Mutating an antibody Fv against a DUF4156 domain-containing protein

One lysine stood out at this site. It projected from a short helical stretch of the target into the space between the antibody's variable domains, where residues of both VH and VL met it. The target was a DUF4156 domain-containing protein from a Burkholderiaceae bacterium, and the binder was an Fv of 220 residues.

Target sequence: MKKPTKLLLGLMCATPLVASAVTHYTVAHTRIHGQDVIIFPVSGKMKAVPSSDKEALVRGLTRCANSAGLSGRAVIAWPNHNGTVGAYGPKKVIPHFETINMNWVTQRVNKKLACD

Starting Fv: VH: DVQLQESGPSLVKPSQTLSLTCSVTGDSNTSDSWSWIRKFPGNRLEYMGYVIMNIYKVYNPSLKSRISITRDTSKNQYYLDLNSVTTEDTATYYCANDDGDYWGQGTLVTVSA VL: DIVLTQSPATLSVTPGNSVSLSCRASQSIEDDLHWYQQKSHESPRLLIKYASKLASGIPSRFSGSGSGTDFTLSINSVETEDFGMYFCQQEYSSPFTFGGGTKLEIK

Predicted structure:
């Protein structure tokens, strides 16, 4: 059931919009090998996450970023302990992440993004 | 520096829901992950679950559907809910940051009739 | 679940001597193994990350080695503040798991 935001009620007596459920990300929106990408730096624990879950996450992050006007596809990037960068995203850009460290990513952070 | 502190009831009755809060100070909450760990009597540690990117949640299968880990970024707080507790859930509960180098002081929760 | 087996369960040592604590994984976990210390009435303290990397602020008398299934925490010249419990923890696969611990006590 939808209700006007200036009100709420009836029943939705539950409170109105849950804006606090929005998650904010600081991302690097850039171009790699001709592909626009939105790079999301994430915890190294992502390494232990199944590939199917990484795929679902990247699809959701892409939709969010595109809705916010950022062109391209999402890449999640995490620090490996040996100084290399793990990444999941479009195959075309993955080889680039094998050649960098996380400083390359953090130096290119340039957008804030709100996703739900 | 980051500081974490657990809070909540110290005594919970069987079949109730155990609800704990982890309050975080001195940290940015833009892309962090956090964990909940518990220590049973007898020095056995169990990794209960963790959150990545504030939305991707991983729970220990031993807790099945009883566990919920949530966050309120407006208050810089993380929550643990454990449903349908038994005396076997008596433990000291800890929250920890992503790197594992900051832990709360721990809170002992006793489950007893 | 990946089982981490720590040995010995208890290790008695005179301060000034050196010790080694063992952690064995039920399958290869590469070097995704961490070591924690926990003293009575304190929270766990991270000592070693990824088998061999000393955590920030940890004295250099602590060191770690190993990969795959066999891991060792070494303490050179044990000091009185080193007595307590030591746990290994794997971060290779969910669920993350801890070993059963080794108690380091004064001889």
């Amino acid at each position: 059931m939808k209700k006007p935001t200036k009100l709420l009620l009836g029943l939705m007596c539950a409170t109105p919009l849950v804006a606090s459920a929005v998650t904010h990300y600081t991302v690097a929106h850039t171009r790699i090998h001709g592909q626009d990408v939105i790079i999301f730096p994430v915890s190294g624990k992502m390494k232990a996450v199944p590939s199917s879950d990484k795929e679902a996450l990247v699809r959701g992050l892409t939709r969010c970023a595109n809705s916010a006007g950022l062109s391209g596809r999402a890449v999640i990037a995490w620090p490996n302990h040996n100084g290399t960068v793990g990444a999941y995203g479009p195959k075309k850009v993955i080889p680039h992440f094998e050649t960098i460290n996380m400083n390359w990513v953090t130096q290119r952070v340039n957008k804030k993004l709100a996703c739900d | 520096d980051v500081q974490l502190q657990e809070s909540g009831p110290s005594l919970v009755k069987p079949s109730q829901t155990l609800s704990l809060t982890c309050s975080v100070t001195g940290d940015s909450n833009t892309s962090d992950s956090w964990s909940w760990i518990r220590k049973f009597p007898g020095n056995r540690l169990e990794y209960m679950g963790y959150v990545i990117m504030n939305i991707y949640k991983v729970y220990n299968p031993s807790l099945k559907s009883r566990i919920s880990i949530t966050r309120d970024t407006s208050k810089n707080q993380y929550y643990l809910d454990l449903n349908s507790v038994t005396t076997e859930d008596t433990a000291t509960y800890y929250c920890a940051n992503d790197d594992g180098d900051y832990w709360g002081q721990g809170t002992l929760v006793t489950v007893s009739a | 679940d990946i089982v981490l087996t720590q040995s010995p369960a208890t290790l008695s040592v005179t301060p000034g001597n050196s010790v080694s604590l063992s952690c064995r994984a039920s399958q290869s976990i590469e070097d995704d193994l961490h070591w924690y210390q926990q003293k009575s009435h304190e929270s766990p303290r991270l000592l070693i990350k990824y088998a061999s990397k000393l955590a920030s602020g940890i004295p250099s008398r602590f060191s770690g080695s190993g990969s795959g299934t066999d891991f060792t925490l070494s303490i050179n010249s044990v000091e009185t503040e080193d007595f307590g419990m030591y746990f290994c923890q794997q971060e290779y696969s969910s669920p993350f798991t801890f070993g059963g611990g080794t108690k380091l006590e004064i001889k």

Every structure and outcome described here came from computation, and none was confirmed by experiment. Residues are numbered sequentially along each chain, not by an antibody scheme. Binder residues carry the label VH or VL, and those without it belong to the target. Each mutant was made from, and compared with, the parent, meaning the best design up to that point.

The lysine was Lys45. In the starting model it was surrounded by VH Tyr50, VH Ile52, VL Glu91 and VL Phe96, and it formed a salt bridge with VH Asp98. On one side, CDR-H2 reached a hydrophobic patch made of Tyr25, Phe40, Val42, Leu57 and Leu61. On the other, VL met Lys47 and His81.

1. VL Phe96→Met reduced predicted binding. The phenylalanine, in CDR-L3, had rested against both Lys45 and Ala48, whereas methionine reached only Lys45. New contacts from VH Asp32 to Ser43 and from VH Ile55 to Tyr25 did not make up the difference. A broad, rigid ring probably covered this part of the helix better than a flexible chain could.

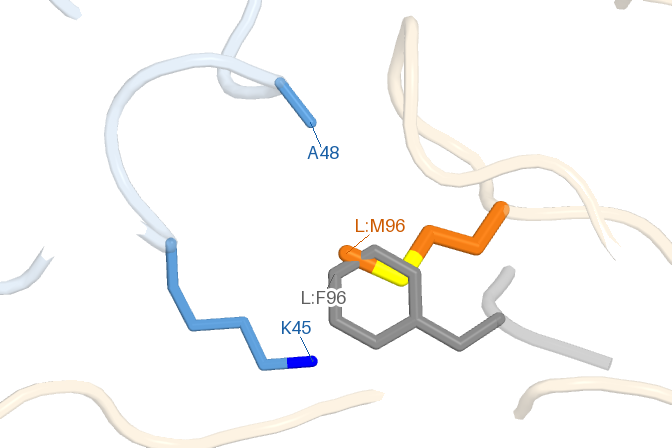
VL Phe96→Met beside Lys45 and Ala48, with the old side chain in gray, the new one in orange and target residues in blue. Here and below, any dashes link polar atoms that lie close in one sampled model; the text goes by what most predictions agree on, which may be fewer bonds.

2. With VH Met53→Leu, predicted binding was essentially unchanged. The methionine had extended from CDR-H2 into the hydrophobic patch, and its backbone had made a hydrogen bond to Tyr25. Leucine kept Tyr25, Val42 and Leu61 but gave up Phe40, Leu57 and that bond. The shorter, branched side chain apparently covered enough of the patch, and the parent was retained.

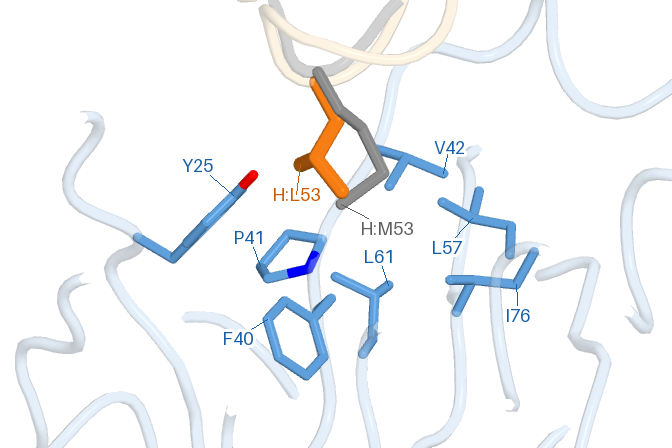
VH Met53→Leu among Tyr25, Phe40, Val42, Leu57 and Leu61.

3. VL Glu30→Asp made no real difference to predicted binding. The glutamate in CDR-L1 had formed a salt bridge with Lys47, while aspartate, one carbon shorter, held no lasting contact with the target. That bridge therefore seemed to be worth little, perhaps because VL Asp32 also paired with the same lysine.

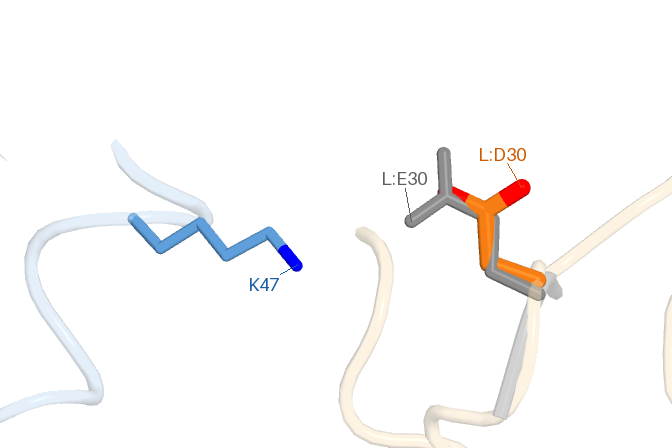
VL Glu30→Asp near Lys47.

4. The VL Tyr92→Arg mutant was, by the model, about as likely to bind as the parent. This CDR-L3 tyrosine had only grazed Ala48. Arginine brought a positive charge near Lys47, and the salt bridge from VL Glu30 disappeared. Like charges repel, but long side chains at the edge of an interface can often turn toward water, which may explain the tolerance.

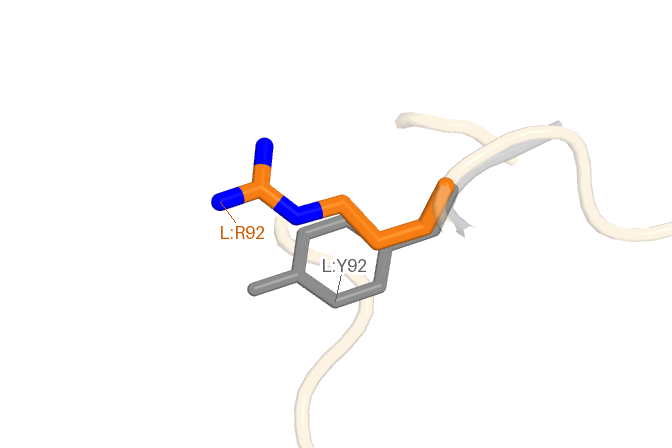
VL Tyr92→Arg, with no target residue close enough to be drawn.

5. VH Ile52→Val left the Fv less likely to bind, by the model. Isoleucine in CDR-H2 had lain against Lys45 and Met46, and valine, smaller by one methylene group, retained only Met46. Elsewhere, VH Asp32 gained a hydrogen bond to the Ser43 backbone and VL Glu91 gained a salt bridge with Lys45. Since predicted binding fell regardless, a close fit against the hydrocarbon part of the lysine seemed to matter more than added polar contacts.

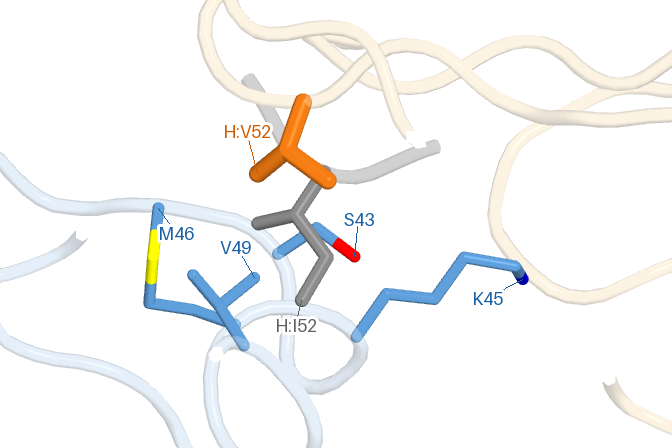
VH Ile52→Val with Ser43, Lys45, Met46 and Val49.

6. Together, VH Ile55→Gly and VH Asp98→Asn left predicted binding about where it was. The isoleucine had only brushed Tyr25 and Leu57, and glycine made no stable contact. In CDR-H3, the aspartate had made hydrogen bonds to Ser43 and Lys45 as well as its salt bridge, while neutral asparagine scarcely reached the lysine. The pose shifted, and VH Met53 lost Tyr25, Phe40 and Val42. However, VH Asp99 and VL Glu91 now paired with Lys45, and VH Asp32 bonded to Ser43. Neighboring acids may have compensated, although the effects of the two mutations could not be separated.

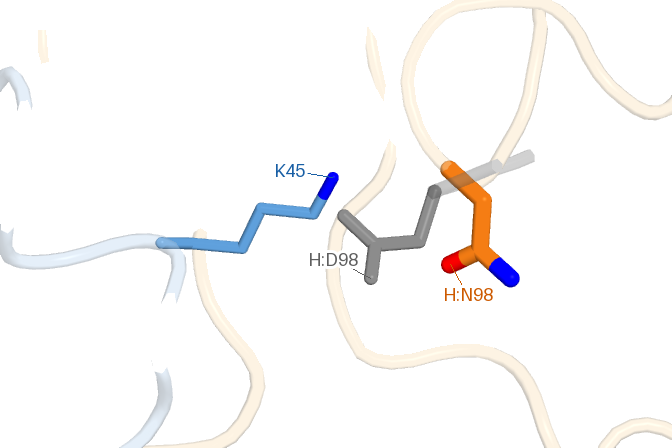
VH Asp98→Asn near Lys45, with the old binder laid onto the new pose.

7. Predicted binding was also unchanged by VL Glu30→Arg. The salt bridge with Lys47 gave way to a positive charge close to that lysine. Shortening this side chain and reversing its charge had now both been tolerated, which suggested that the position contributed little despite its attractive ion pair.

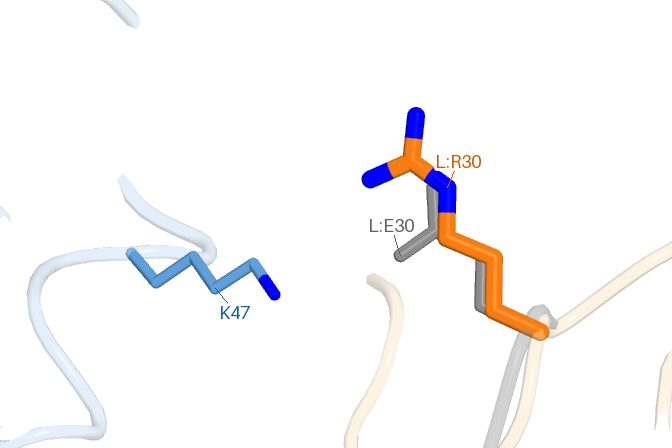
VL Glu30→Arg near Lys47.

8. VL Asp31→Tyr improved predicted binding. The aspartate in CDR-L1 had touched His81, on a target loop, and made a hydrogen bond to it. Tyrosine kept the contact without the bond. An aromatic ring offers a histidine a broad surface and is easier to withdraw from water than a carboxylate, which may have helped. The pose also moved, bringing VH Met53 against Met46, so the benefit need not have been entirely local. This mutant became the parent.

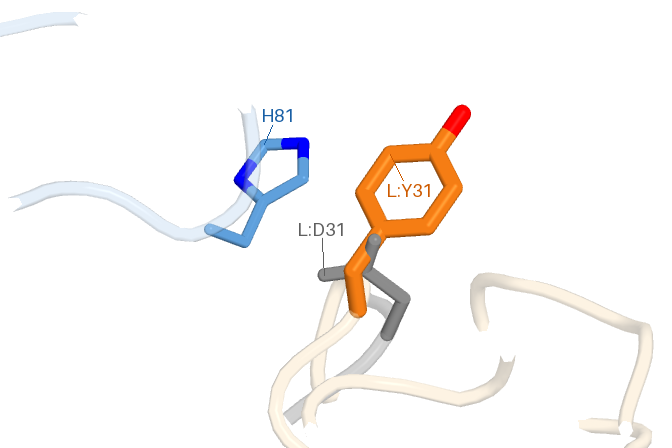
VL Asp31→Tyr beside His81.

9. Combining VH Ser31→Asn with VL Glu91→Gln made the Fv more likely to bind, by the model. The serine in CDR-H1 had made no consistent contact. Asparagine settled against Tyr25 and formed hydrogen bonds to the backbone of Thr26 and Pro41, a role suited to an amide that can both donate and accept. Glutamine lay against Lys45 as the glutamate had, but without the charge.

The pose shifted again. VH Thr30 bonded to the His24 backbone, and VH Ser33 to Ser43 and Lys45. Meanwhile, VH Met53 left Met46, and VH Asp98 lost both its Ser43 bond and its salt bridge. The new CDR-H1 network was a plausible source of the gain, but neither mutation was tested alone. Both were carried forward.

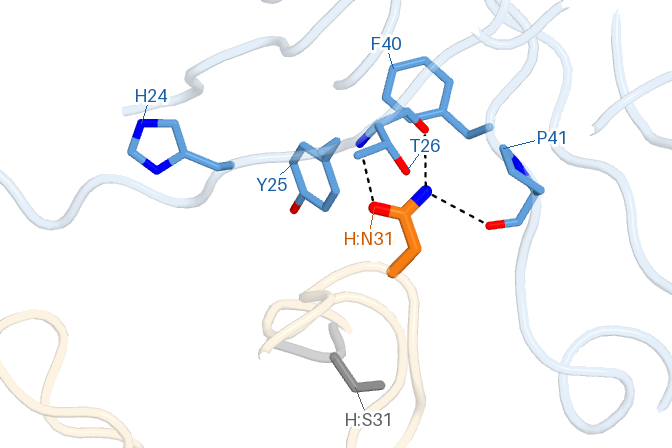
VH Ser31→Asn with His24, Tyr25, Thr26, Phe40 and Pro41, the old binder laid onto the new pose.

10. VH Ile55→Val had no clear effect on predicted binding. In this parent, the isoleucine rested on Leu57, and valine only skimmed Leu57 and Tyr25. The contact appeared to be peripheral, in keeping with the earlier tolerance of glycine here in a double mutant.

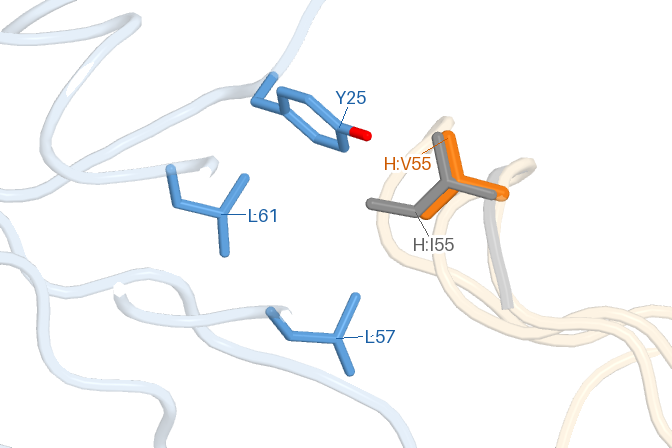
VH Ile55→Val near Tyr25, Leu57 and Leu61.

11. With VH Thr30→Asp, predicted binding improved. Aspartate preserved the threonine's hydrogen bond to the His24 backbone and also fitted against Thr23 and His24. In addition, VH Asn54 gained a hydrogen bond to Thr23, and VH Asp98 came against Ser43. No salt bridge appeared, so the likelier explanation was a closer seating of CDR-H1 and CDR-H2 along this target strand. The mutant took over as parent.

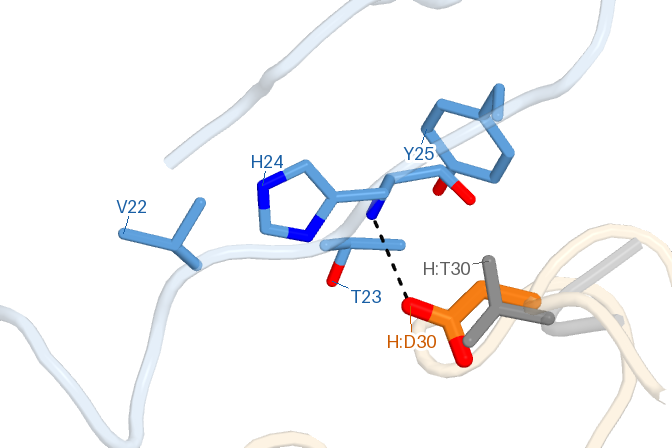
VH Thr30→Asp alongside Val22, Thr23, His24 and Tyr25.

12. VH Met53→Leu, tried on this newer parent, again left predicted binding unchanged. This time leucine kept the backbone hydrogen bond to Tyr25 and the contacts with Tyr25 and Val42, but lost Phe40 and Leu61. VH Ile52 picked up Val42, and VH Asn54 lay against Thr23. In both backgrounds, the patch seemed to accept either hydrophobic side chain. Methionine stayed.

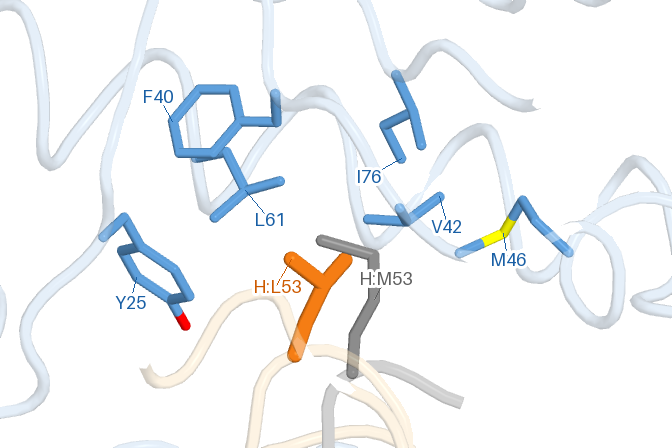
VH Met53→Leu among Tyr25, Phe40, Val42, Met46 and Leu61.

13. The pair VH Tyr56→Trp and VH Asp98→Glu reduced predicted binding. The CDR-H2 tyrosine had contacted Val49, Asp53 and Leu57 and made a hydrogen bond to Asp53. Tryptophan, lacking the hydroxyl, kept Val49 and Asp53 but lost the bond and Leu57. Glutamate formed a salt bridge with Lys45 in place of the aspartate's Ser43 contact and backbone hydrogen bond to Lys45. Framework residue VH Tyr47 also lost its bond to that lysine, while VH Asn29 reached Thr26 and VH Asp99 bonded to Ser43. Either mutation could have been responsible, but a new ion pair had not been enough.

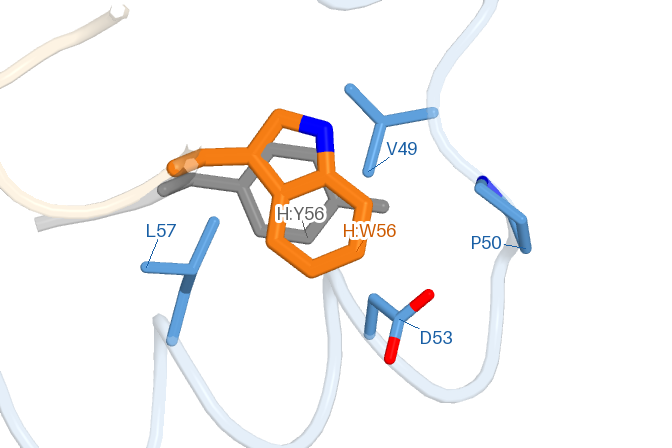
VH Tyr56→Trp with Val49, Pro50, Asp53 and Leu57.

14. VH Ile52→Tyr with VL Tyr92→Ile made the Fv far less likely to bind, by the model. The new tyrosine kept Lys45 and Met46, added Val42 and Val49, and formed hydrogen bonds to Ser43 and the Met46 backbone. VL Ile92 grazed Ala48, as its predecessor had. Elsewhere, VL Lys53 bonded to the His81 backbone and VH Ser33 lost its bond to Ser43. These contacts did not explain so large a drop. Crowding by the ring was one possibility and, alongside the valine result, would imply a space sized for isoleucine, but the VL mutation could not be ruled out.

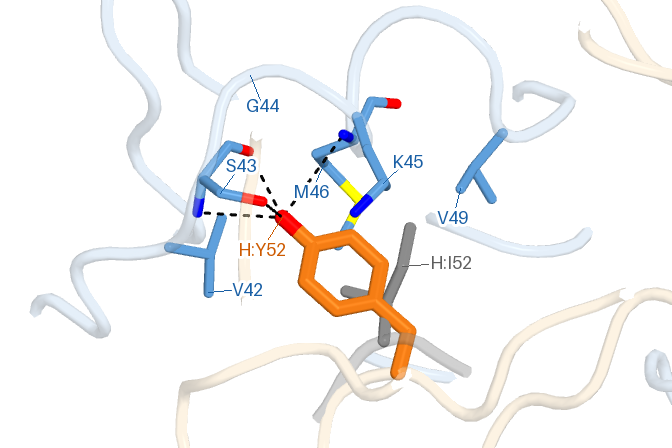
VH Ile52→Tyr with Val42, Ser43, Gly44, Lys45, Met46 and Val49.

15. Predicted binding fell sharply with VH Asn31→Ile and VL Gln91→Leu. The asparagine had touched Tyr25 and bonded to the backbone of Thr26 and Pro41, and the glutamine had flanked Lys45. The mutant could not be placed reliably on the target, so its contacts were unknown. Neither replacement side chain can form hydrogen bonds, and hydrocarbon may have been a poor match for these polar surroundings. How much each mutation contributed remained open.

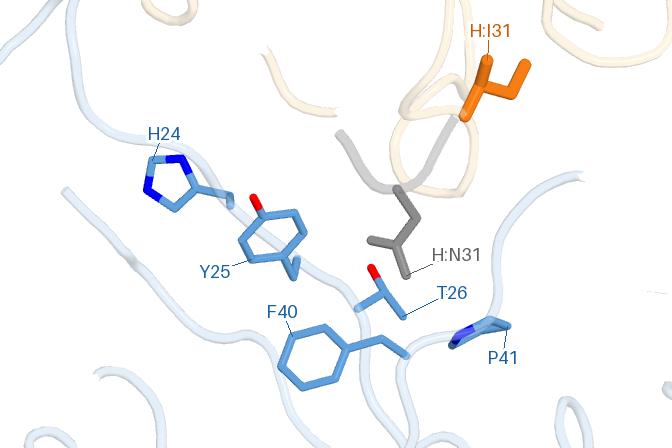
VH Asn31→Ile with His24, Tyr25, Thr26, Phe40 and Pro41, the mutant laid onto the earlier design's pose.

16. VH Ile55→Val, now in the parent carrying VH Asp30, left the Fv about as likely to bind, by the model. As before, the isoleucine's contact with Leu57 dwindled to a light touch on Leu57 and Tyr25. The repeat supported a minor role for this position, and isoleucine was kept.

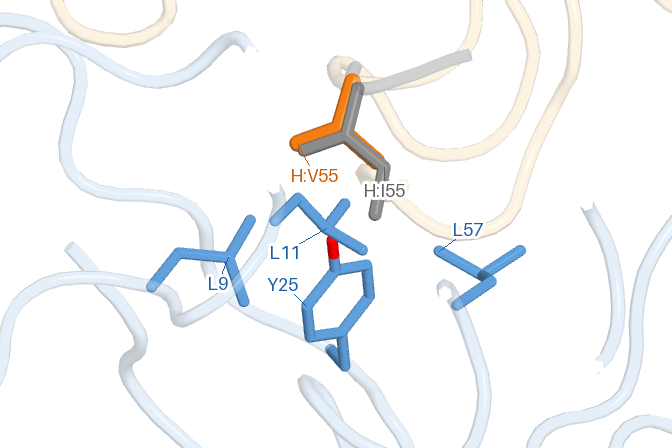
VH Ile55→Val near Leu9, Leu11, Tyr25 and Leu57.

The best design overall was the mutant from step 11, which carried VH Thr30→Asp, VH Ser31→Asn, VL Asp31→Tyr and VL Glu91→Gln. Its interface was modelled with confidence, and its predicted binding was greatly improved over that of the starting Fv.

Final Fv: VH: DVQLQESGPSLVKPSQTLSLTCSVTGDSNDNDSWSWIRKFPGNRLEYMGYVIMNIYKVYNPSLKSRISITRDTSKNQYYLDLNSVTTEDTATYYCANDDGDYWGQGTLVTVSA VL: DIVLTQSPATLSVTPGNSVSLSCRASQSIEYDLHWYQQKSHESPRLLIKYASKLASGIPSRFSGSGSGTDFTLSINSVETEDFGMYFCQQQYSSPFTFGGGTKLEIK

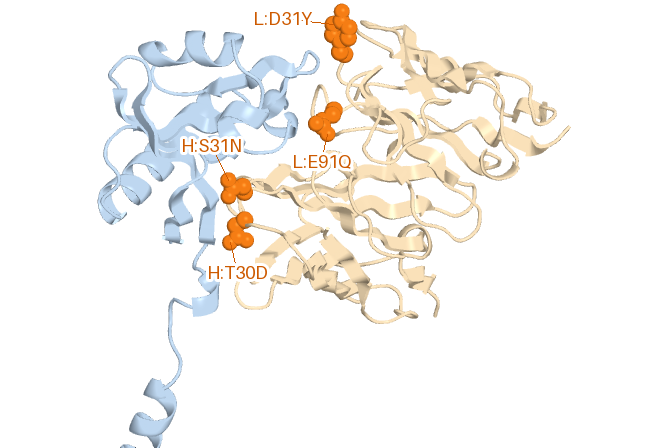
The whole final complex, with the target in pale blue, the binder in pale orange and the side chains that differ from the start as orange spheres.

What, then, did this target want from a binder? The predictions favored a close-fitting enclosure for Lys45, with isoleucine at VH 52 and an aromatic ring at VL 96, joined in the final model by VH Tyr50 and VL Gln91 and by hydrogen bonds from VH Ser33 and VH Tyr47. Along the strand from Thr23 to Thr26, they favored short polar side chains able to bond to the backbone: aspartate at VH 30 and, on evidence from paired mutations, asparagine at VH 31. Beside His81, tyrosine at VL 31 was preferred to aspartate. The hydrophobic patch accepted methionine or leucine at VH 53, while VH 55, VL 30 and VL 92 showed some latitude.

The predictions argued against trimming VH Ile52 or replacing the ring of VL Phe96 with a flexible chain. With less certainty, because these mutations came in pairs, they disfavored a bulky ring at VH 52, hydrophobic replacements at VH 31 and VL 91, and lengthening VH Asp98 while giving up the hydroxyl of VH Tyr56. Extra salt bridges to Lys45 were no reliable route to better predicted binding, and the models favored a snug fit and well-placed hydrogen bonds instead.